# Mutating a minibinder against a DUF4142 protein

The surface this binder covers is made of helices, with a patch of rings and nonpolar side chains bordered by arginines and acidic residues. It belongs to the target, a DUF4142 domain-containing protein from Pseudomonadaceae.

Target sequence: MTHPRLSTLLGPLLLGLLLFGSATPAQEPSSESAFISEALRNSQQQLARAQQAIRYGKTLAVRDQAQGVLDEHSNLLRDLQTLAQKKGVPAQADAPLKPQGTQAQLAESERFDHDYAVAQLEASKAAVEAFDRMSRRNADPDLQGFARLWLPMLYHQRELADQLVASQAP

Starting minibinder, 66 residues: MSLRSIFNRIVNRIQYFIYRYAYNRVRRRSDDDDVDDDELRRYYKELDPYSYSFALFYFLLYLLRA

In silico complex, binder last:
């Protein structure tokens, strides 16, 4: 009764304790961490699509909008990376591909210009919504100020993308 | 860079300043959580035709000074 049973019970208990102390799946990200990670991913995807559109866009409207994205989102991405380092968030968004719909690269088909415009509009809407929410949160002045600083650019880019979709309607 | 591209960049810069002005005005007036998106779009759409007139004016000034 006493010999192996006490030692055996202590062994499994210690293993259970080690398993609880192990690095379990990542902790739930804070709303601040989620904001930065999503903003990084969004800008990187818009930039990748814009680089593709410079090479493959069929219309001047698409190539002009893509150049504007390259200009503005490169600056935002740089500032986001600095913000991420300051807040201890991974500076590179390693975002998995989203389920069907908006992706970083597009098929280089006859529909490329329309698909590009739609993808950029959807990304622009998402960016405005995320930054607007953060601009109204009073929990982190650095994030609130960052969002307020960049929102005018995002609003303008959303309007340009909306006009681009209208110009590329089938 | 072509002259058309220079003109388009001037237009886009003016449009950005219009959005920046409208955003800051609405934010400073607001005690609530919202910048009114419809108000911003109205400002932009009302001033958008003038963006080309202002861009043409500054573009012509640029050409005359060169």

The binder's first helix lies across the target's Leu151, Pro152, Met153, Tyr155 and His156, and also reaches Leu60, Asp64 and Asp71. The following loop passes the target's Arg136, and the second helix faces its Arg158 and Glu159.

All structures and outcomes here are computed, not measured, with each mutation's effect inferred from how a predicted interface is rated. Every trial mutates the binder, starting from the best design so far.

Trial 1. Q: Arg27, in the first helix, rests against the target's Arg148 although both are positive. Is the arginine 27 to phenylalanine variant predicted to bind worse than the starting design?
A: Yes, far worse, and it is dropped. The variant cannot be placed reliably on the target. Like charges do not always signal a flaw: arginines can stack their flat ends, which may be happening here.

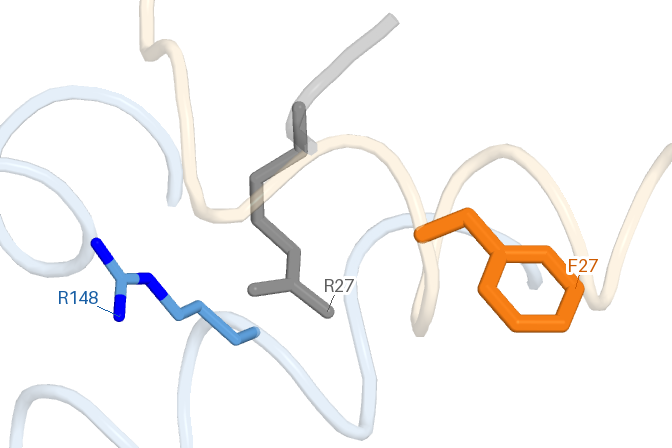
Arginine 27 to phenylalanine near Arg148, with the variant laid onto the earlier pose, the old side chain gray, the new one orange and target residues blue. These views use one predicted model apiece and draw its polar contacts as dashes; the discussion ignores those that don't recur across predictions.

Trial 2. Q: Arginine 27 to alanine trims the same neighbour of the target's Arg148 to a methyl group. What is the effect on affinity?
A: Predicted affinity falls sharply, so Arg27 stays. Again no dependable binding arrangement emerges. Since neither a large nor a small neutral residue serves, arginine probably contributes more than any repulsion costs.

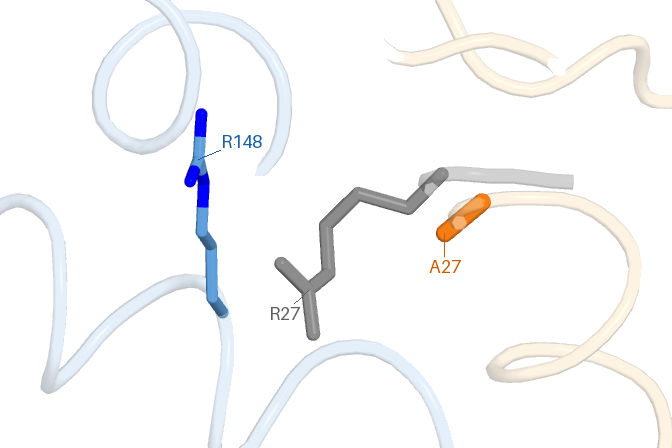
Arginine 27 to alanine, beside the target's Arg148.

Trial 3. Q: Tyr23, in the first helix, lies on the target's Leu151, Pro152 and Tyr155. What's the verdict on tyrosine 23 to aspartate?
A: Unfavourable, with much weaker predicted binding, and it is discarded. The binder's position becomes uncertain. A short, charged side chain is probably a poor cover for this largely nonpolar patch.

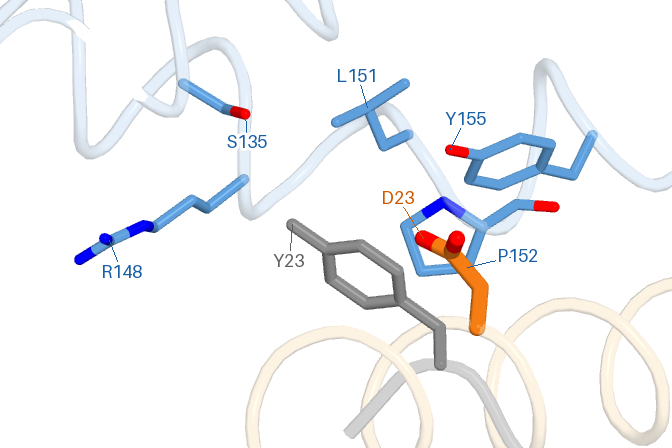
Tyrosine 23 to aspartate, laid onto the earlier pose, with the target's Leu151, Pro152 and Tyr155.

Trial 4. Q: Asp37, in the second helix, forms a salt bridge with the target's Arg158. Does the aspartate 37 to asparagine variant outperform the starting design?
A: No, it is predicted to underperform badly, and Asp37 stays. There is no trustworthy pose to inspect. Asparagine keeps roughly the shape but removes the charge, which suggests that the salt bridge matters.

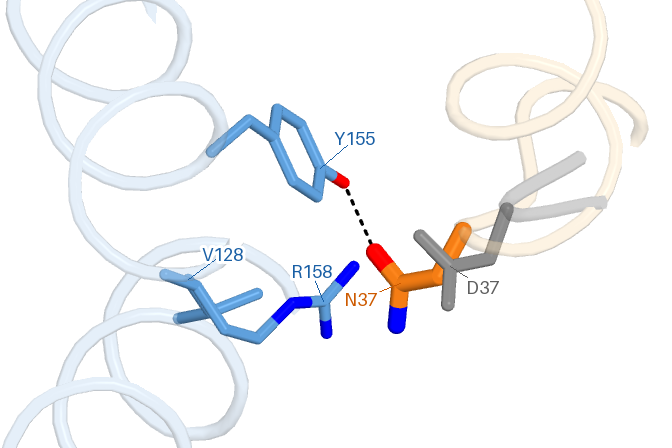
Aspartate 37 to asparagine, near the target's Tyr155 and Arg158.

Trial 5. Q: Asp34, in the loop, forms a salt bridge with the target's Arg136. A quick check on aspartate 34 to asparagine: gain, loss or wash?
A: A large predicted gain, and this becomes the best design so far. Asn34 rests against Arg136, while the binder's backbone gains hydrogen bonds from Asp33 to the target's Arg148 and from Val35 to Arg136. The neutral residue may let the loop settle where its backbone can engage these arginines.

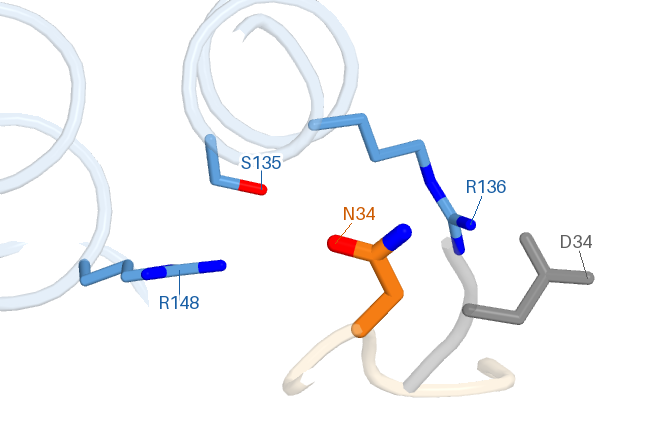
Aspartate 34 to asparagine, with the old binder laid onto the new pose by the target's Arg136 and Arg148.

Trial 6. Q: Val35 bonds to the target's Arg136 through its backbone. Is the valine 35 to tyrosine variant worse than the best design so far?
A: Yes, predicted binding is weaker, and Val35 stays. Tyr35 keeps the backbone bond and leans on Arg136, but Asn34 loses its contact there. The binder's Asp33 shifts its backbone bond from Arg148 to Arg136 and forms a salt bridge with Arg148. The bulky ring seems to rearrange the loop unhelpfully, despite the new contacts.

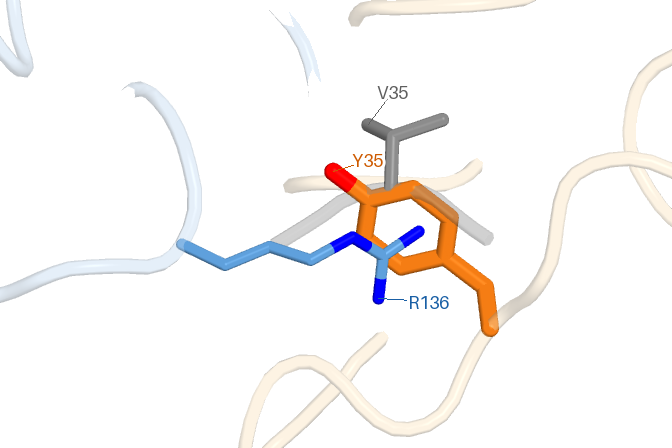
Valine 35 to tyrosine, with the old binder laid onto the new pose by the target's Arg136.

Trial 7. Q: Gln15, in the first helix, lies against the target's His156 and hydrogen-bonds to it. How does glutamine 15 to histidine affect affinity?
A: Computed affinity decreases, so the mutation is set aside. His15 still touches His156, without the hydrogen bond. A rigid ring may be unable to reproduce the fit of glutamine's flexible chain.

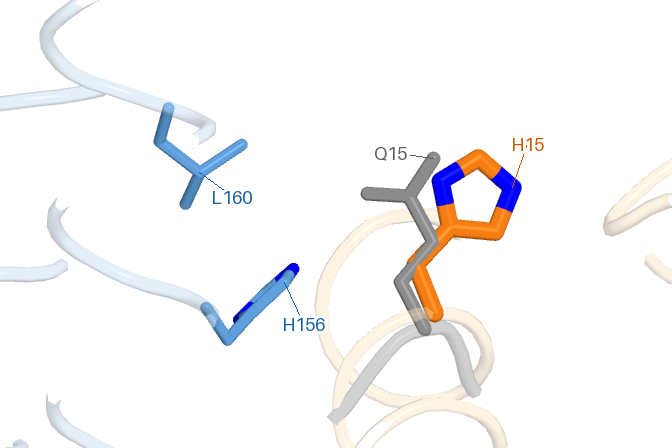
Glutamine 15 to histidine, with the target's His156 and Leu160.

Trial 8. Q: Glutamine 15 to tyrosine puts a larger ring at the same contact with the target's His156. What's the verdict?
A: Strongly unfavourable for predicted binding, and it is not kept. The modelled binder finds no settled position. Tyrosine may be too bulky for this spot, though no contacts are available to confirm that.

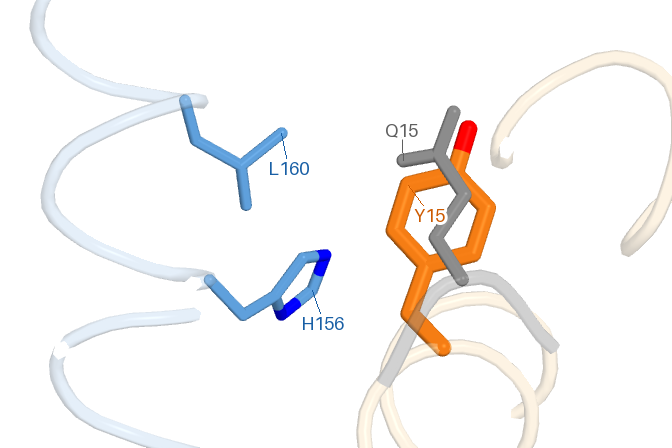
Glutamine 15 to tyrosine, with the target's His156 and Leu160.

Trial 9. Q: Tyr16, in the first helix, covers the target's Pro152, Met153 and His156. Does the tyrosine 16 to serine variant outperform the best design so far?
A: No, they are predicted to perform alike, and Tyr16 stays. Ser16 only grazes the target's Glu72 and His156. The binder's Asn12 also loses contact with Leu160, and its Tyr19 no longer presses on Glu159. The contacts do not explain why these losses cost so little.

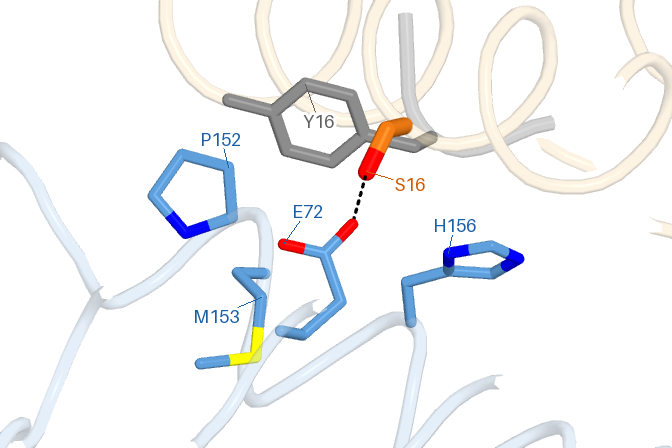
Tyrosine 16 to serine, among the target's Glu72, Pro152, Met153 and His156.

Trial 10. Q: Glutamine 15 to threonine offers the target's His156 a short, branched alcohol in place of its amide partner. Gain, loss or wash?
A: A large predicted loss, so Gln15 remains. The complex cannot be modelled with confidence. Threonine has less reach and is less comfortable in a helix, and either could contribute.

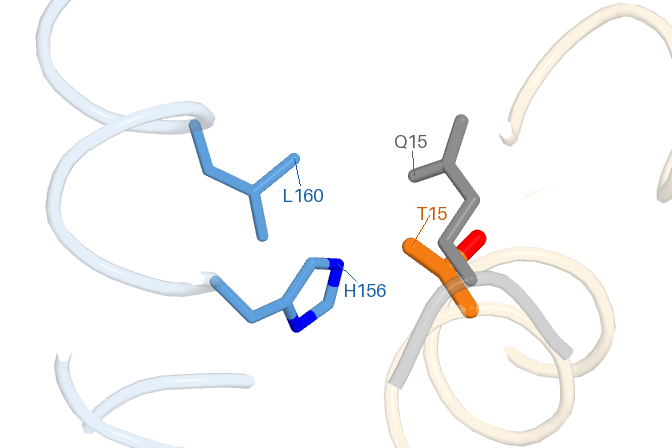
Glutamine 15 to threonine, near the target's His156 and Leu160.

Trial 11. Q: Glutamine 15 to serine replaces that partner of the target's His156 with an unbranched alcohol. Is this variant worse than the best design so far?
A: Yes, it is predicted to be far worse and is dropped. Ser15 keeps both the contact and the hydrogen bond with His156, and Asn34 gains a hydrogen bond to the target's Arg136. However, the binder's Asn12 leaves Leu160, while its Arg27 and Asp33 lose their packing and backbone bond, respectively, with Arg148. Glutamine's length may matter because it reaches His156 without disturbing contacts elsewhere.

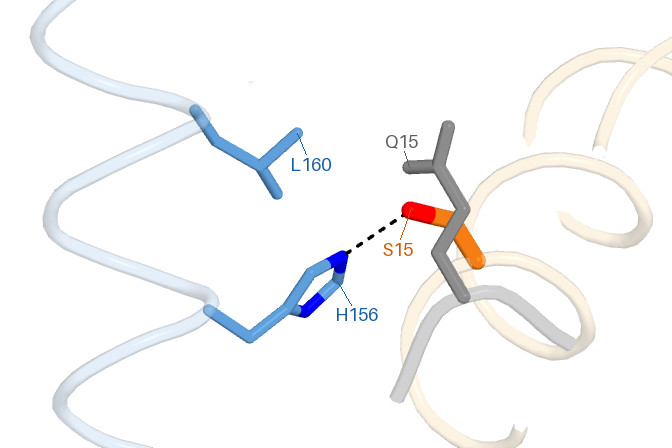
Glutamine 15 to serine, near the target's His156 and Leu160.

Trial 12. Q: Tyr23 now touches the target's Arg148 as well as Leu151, Pro152 and Tyr155. Does the tyrosine 23 to glutamine variant outperform the best design so far?
A: No, it falls far short in predicted binding, and Tyr23 stays. No reliable pose emerges. A neutral polar residue fails as aspartate does, pointing to the loss of the broad ring as the likely cause.

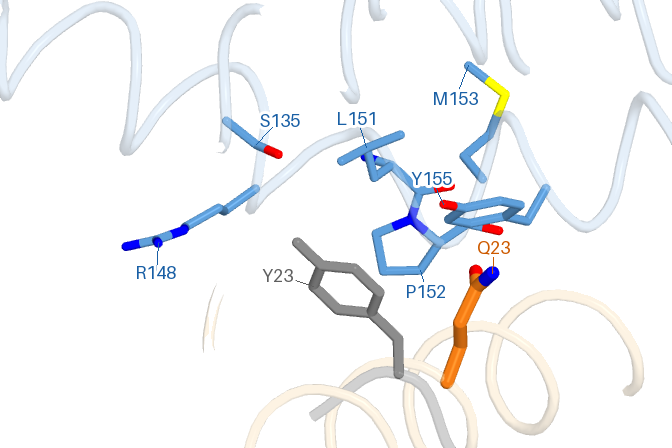
Tyrosine 23 to glutamine, laid onto the earlier pose, with the target's Arg148, Leu151, Pro152 and Tyr155.

Trial 13. Q: Aspartate 37 to leucine makes the salt-bridge partner of the target's Arg158 nonpolar. What happens to affinity?
A: Predicted affinity drops steeply, and the mutation is rejected. The binder adopts a different pose, with Leu37 against the target's Asp79. Together with the asparagine result, this suggests that a negative charge here helps hold the binder in place.

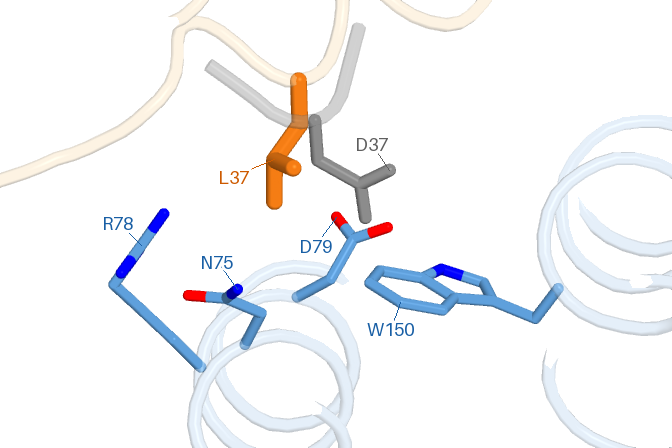
Aspartate 37 to leucine, with the old binder laid onto the new pose near the target's Asn75, Arg78, Asp79 and Trp150.

Trial 14. Q: The loop's Asn34 rests against the target's Arg136. What's the verdict on asparagine 34 to glutamate?
A: Unfavourable, with weaker predicted binding, so Asn34 stays. Glu34 still touches Arg136, and the binder's Arg41 gains a salt bridge with Glu159, but the loop's backbone bonds to Arg136 and Arg148 disappear. Both acidic residues tried here lack those bonds, which supports the idea that asparagine positions the loop better.

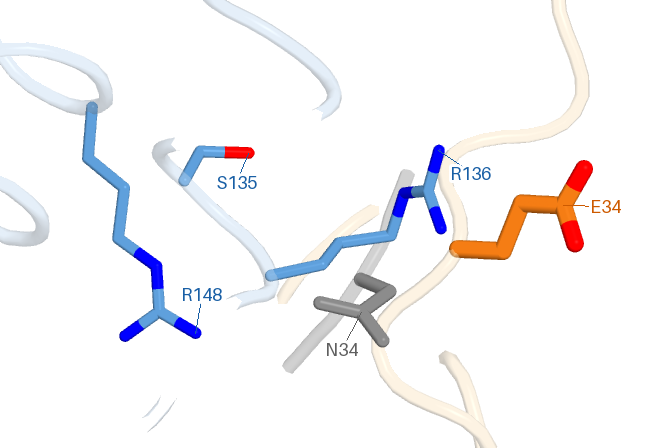
Asparagine 34 to glutamate, by the target's Ser135, Arg136 and Arg148.

Trial 15. Q: Asp48, in the second helix, has no consistent contact with the target. Does the aspartate 48 to arginine variant outperform the best design so far?
A: Yes, it is predicted to bind better and is carried forward alongside Asn34. Arg48 forms a salt bridge with the target's Glu159. A long, positive side chain probably suits this acidic neighbour better than a short, negative one.

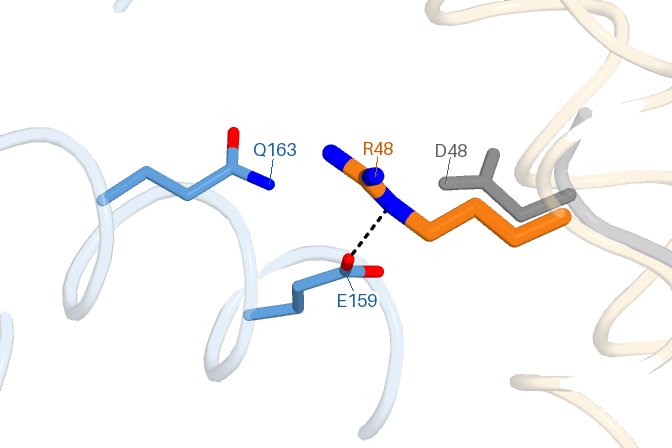
Aspartate 48 to arginine, with the target's Glu159 and Gln163.

Trial 16. Q: Tyr19, in the first helix, contacts the target's Tyr155, His156 and Glu159, hydrogen-bonding to the last. Is the tyrosine 19 to methionine variant worse at binding?
A: No, it is predicted to be better and becomes the best design so far. Met19 nestles against Pro152, Tyr155 and His156, giving up Glu159, while the binder's Tyr23 loses contact with Arg148. The flexible, nonpolar chain may fit among these rings well enough to outweigh the lost hydrogen bond.

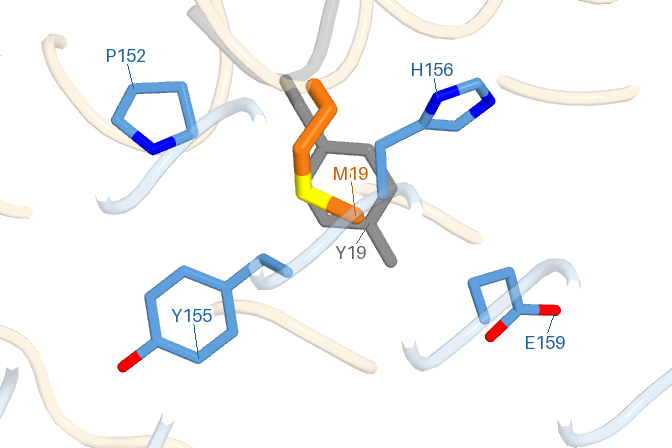
Tyrosine 19 to methionine, among the target's Pro152, Tyr155, His156 and Glu159.

Trial 17. Q: Tyr44, in the second helix, lies against the target's Glu159. What does tyrosine 44 to leucine do to affinity?
A: Modelled affinity decreases, and Tyr44 stays. Leu44 makes no lasting contact with the target. The binder's Asn12 gains a backbone bond to His156 and its Tyr23 regains Arg148, but Gln15 no longer presses on His156. Leucine probably lacks the ring's reach.

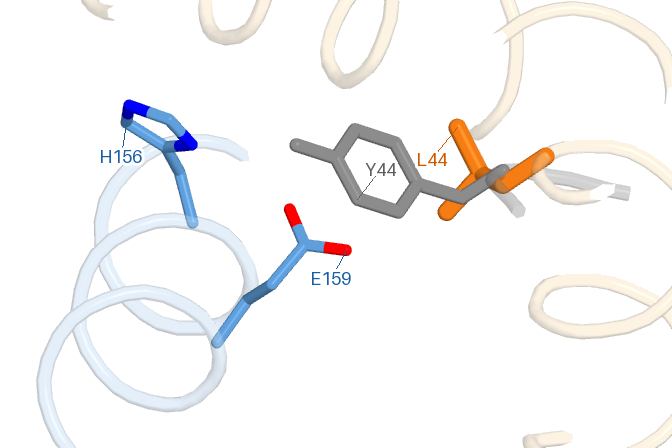
Tyrosine 44 to leucine, near the target's His156 and Glu159.

Trial 18. Q: Asn12, in the first helix, touches the target's Leu160. Is asparagine 12 to methionine a gain, a loss or a wash?
A: A wash in predicted binding, so it is not adopted. Met12 keeps the contact with Leu160 and also reaches the target's Asp64. A nonpolar chain against an acidic residue may simply add little.

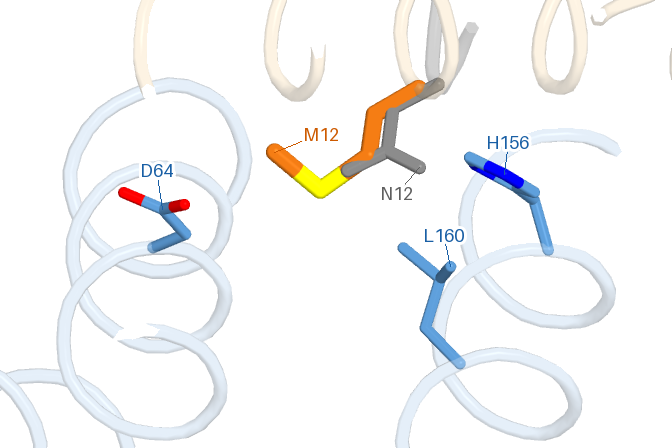
Asparagine 12 to methionine, with the target's Asp64, His156 and Leu160.

Trial 19. Q: Arg4, near the start of the first helix, leans on the target's Leu60. Does the arginine 4 to glutamine variant outperform the best design so far?
A: No, their predicted binding is comparable, and Arg4 stays. Gln4 also rests on Leu60, suggesting that this contact does not need a positive charge.

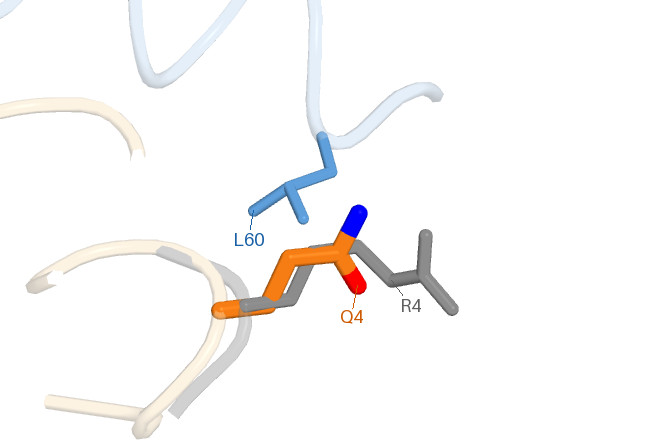
Arginine 4 to glutamine, beside the target's Leu60.

The best design overall combines aspartate 34 to asparagine, aspartate 48 to arginine and tyrosine 19 to methionine. It is predicted to bind far better than the start, with a confidently modelled interface.

Final sequence: MSLRSIFNRIVNRIQYFIMRYAYNRVRRRSDDDNVDDDELRRYYKELRPYSYSFALFYFLLYLLRA

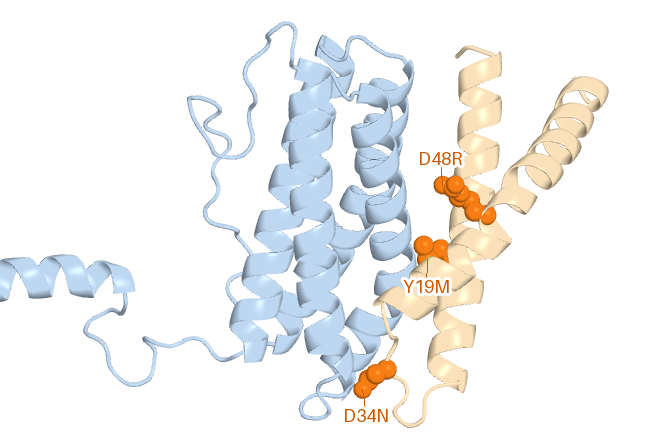
The whole final complex, with the target pale blue, the binder pale orange and the side chains that differ from the start as orange spheres.

What does this target want from a binder? Over its patch from Leu151 to His156, the predictions favour a broad ring at binder position 23 and flexible, nonpolar methionine at 19. They prefer glutamine at 15, against the target's His156, to the rings and short alcohols tried. Positions 4, 12 and 16 look more tolerant, although each is tested with only one replacement.

Around that patch, the predictions favour keeping the binder's Arg27 against Arg148, a negative charge at 37 opposite Arg158, and tyrosine at 44 against Glu159. They also prefer arginine to aspartate at 48, though its salt bridge to Glu159 is not among the final model's contacts. In the loop, they favour neutral asparagine at 34 and valine over tyrosine at 35, with the backbone bonding to the target's Arg136 and Arg148.

On these predictions, avoid shortening or enlarging Gln15, trading Tyr23 for a smaller polar residue, making position 34 acidic, or removing the charge at 27 or 37.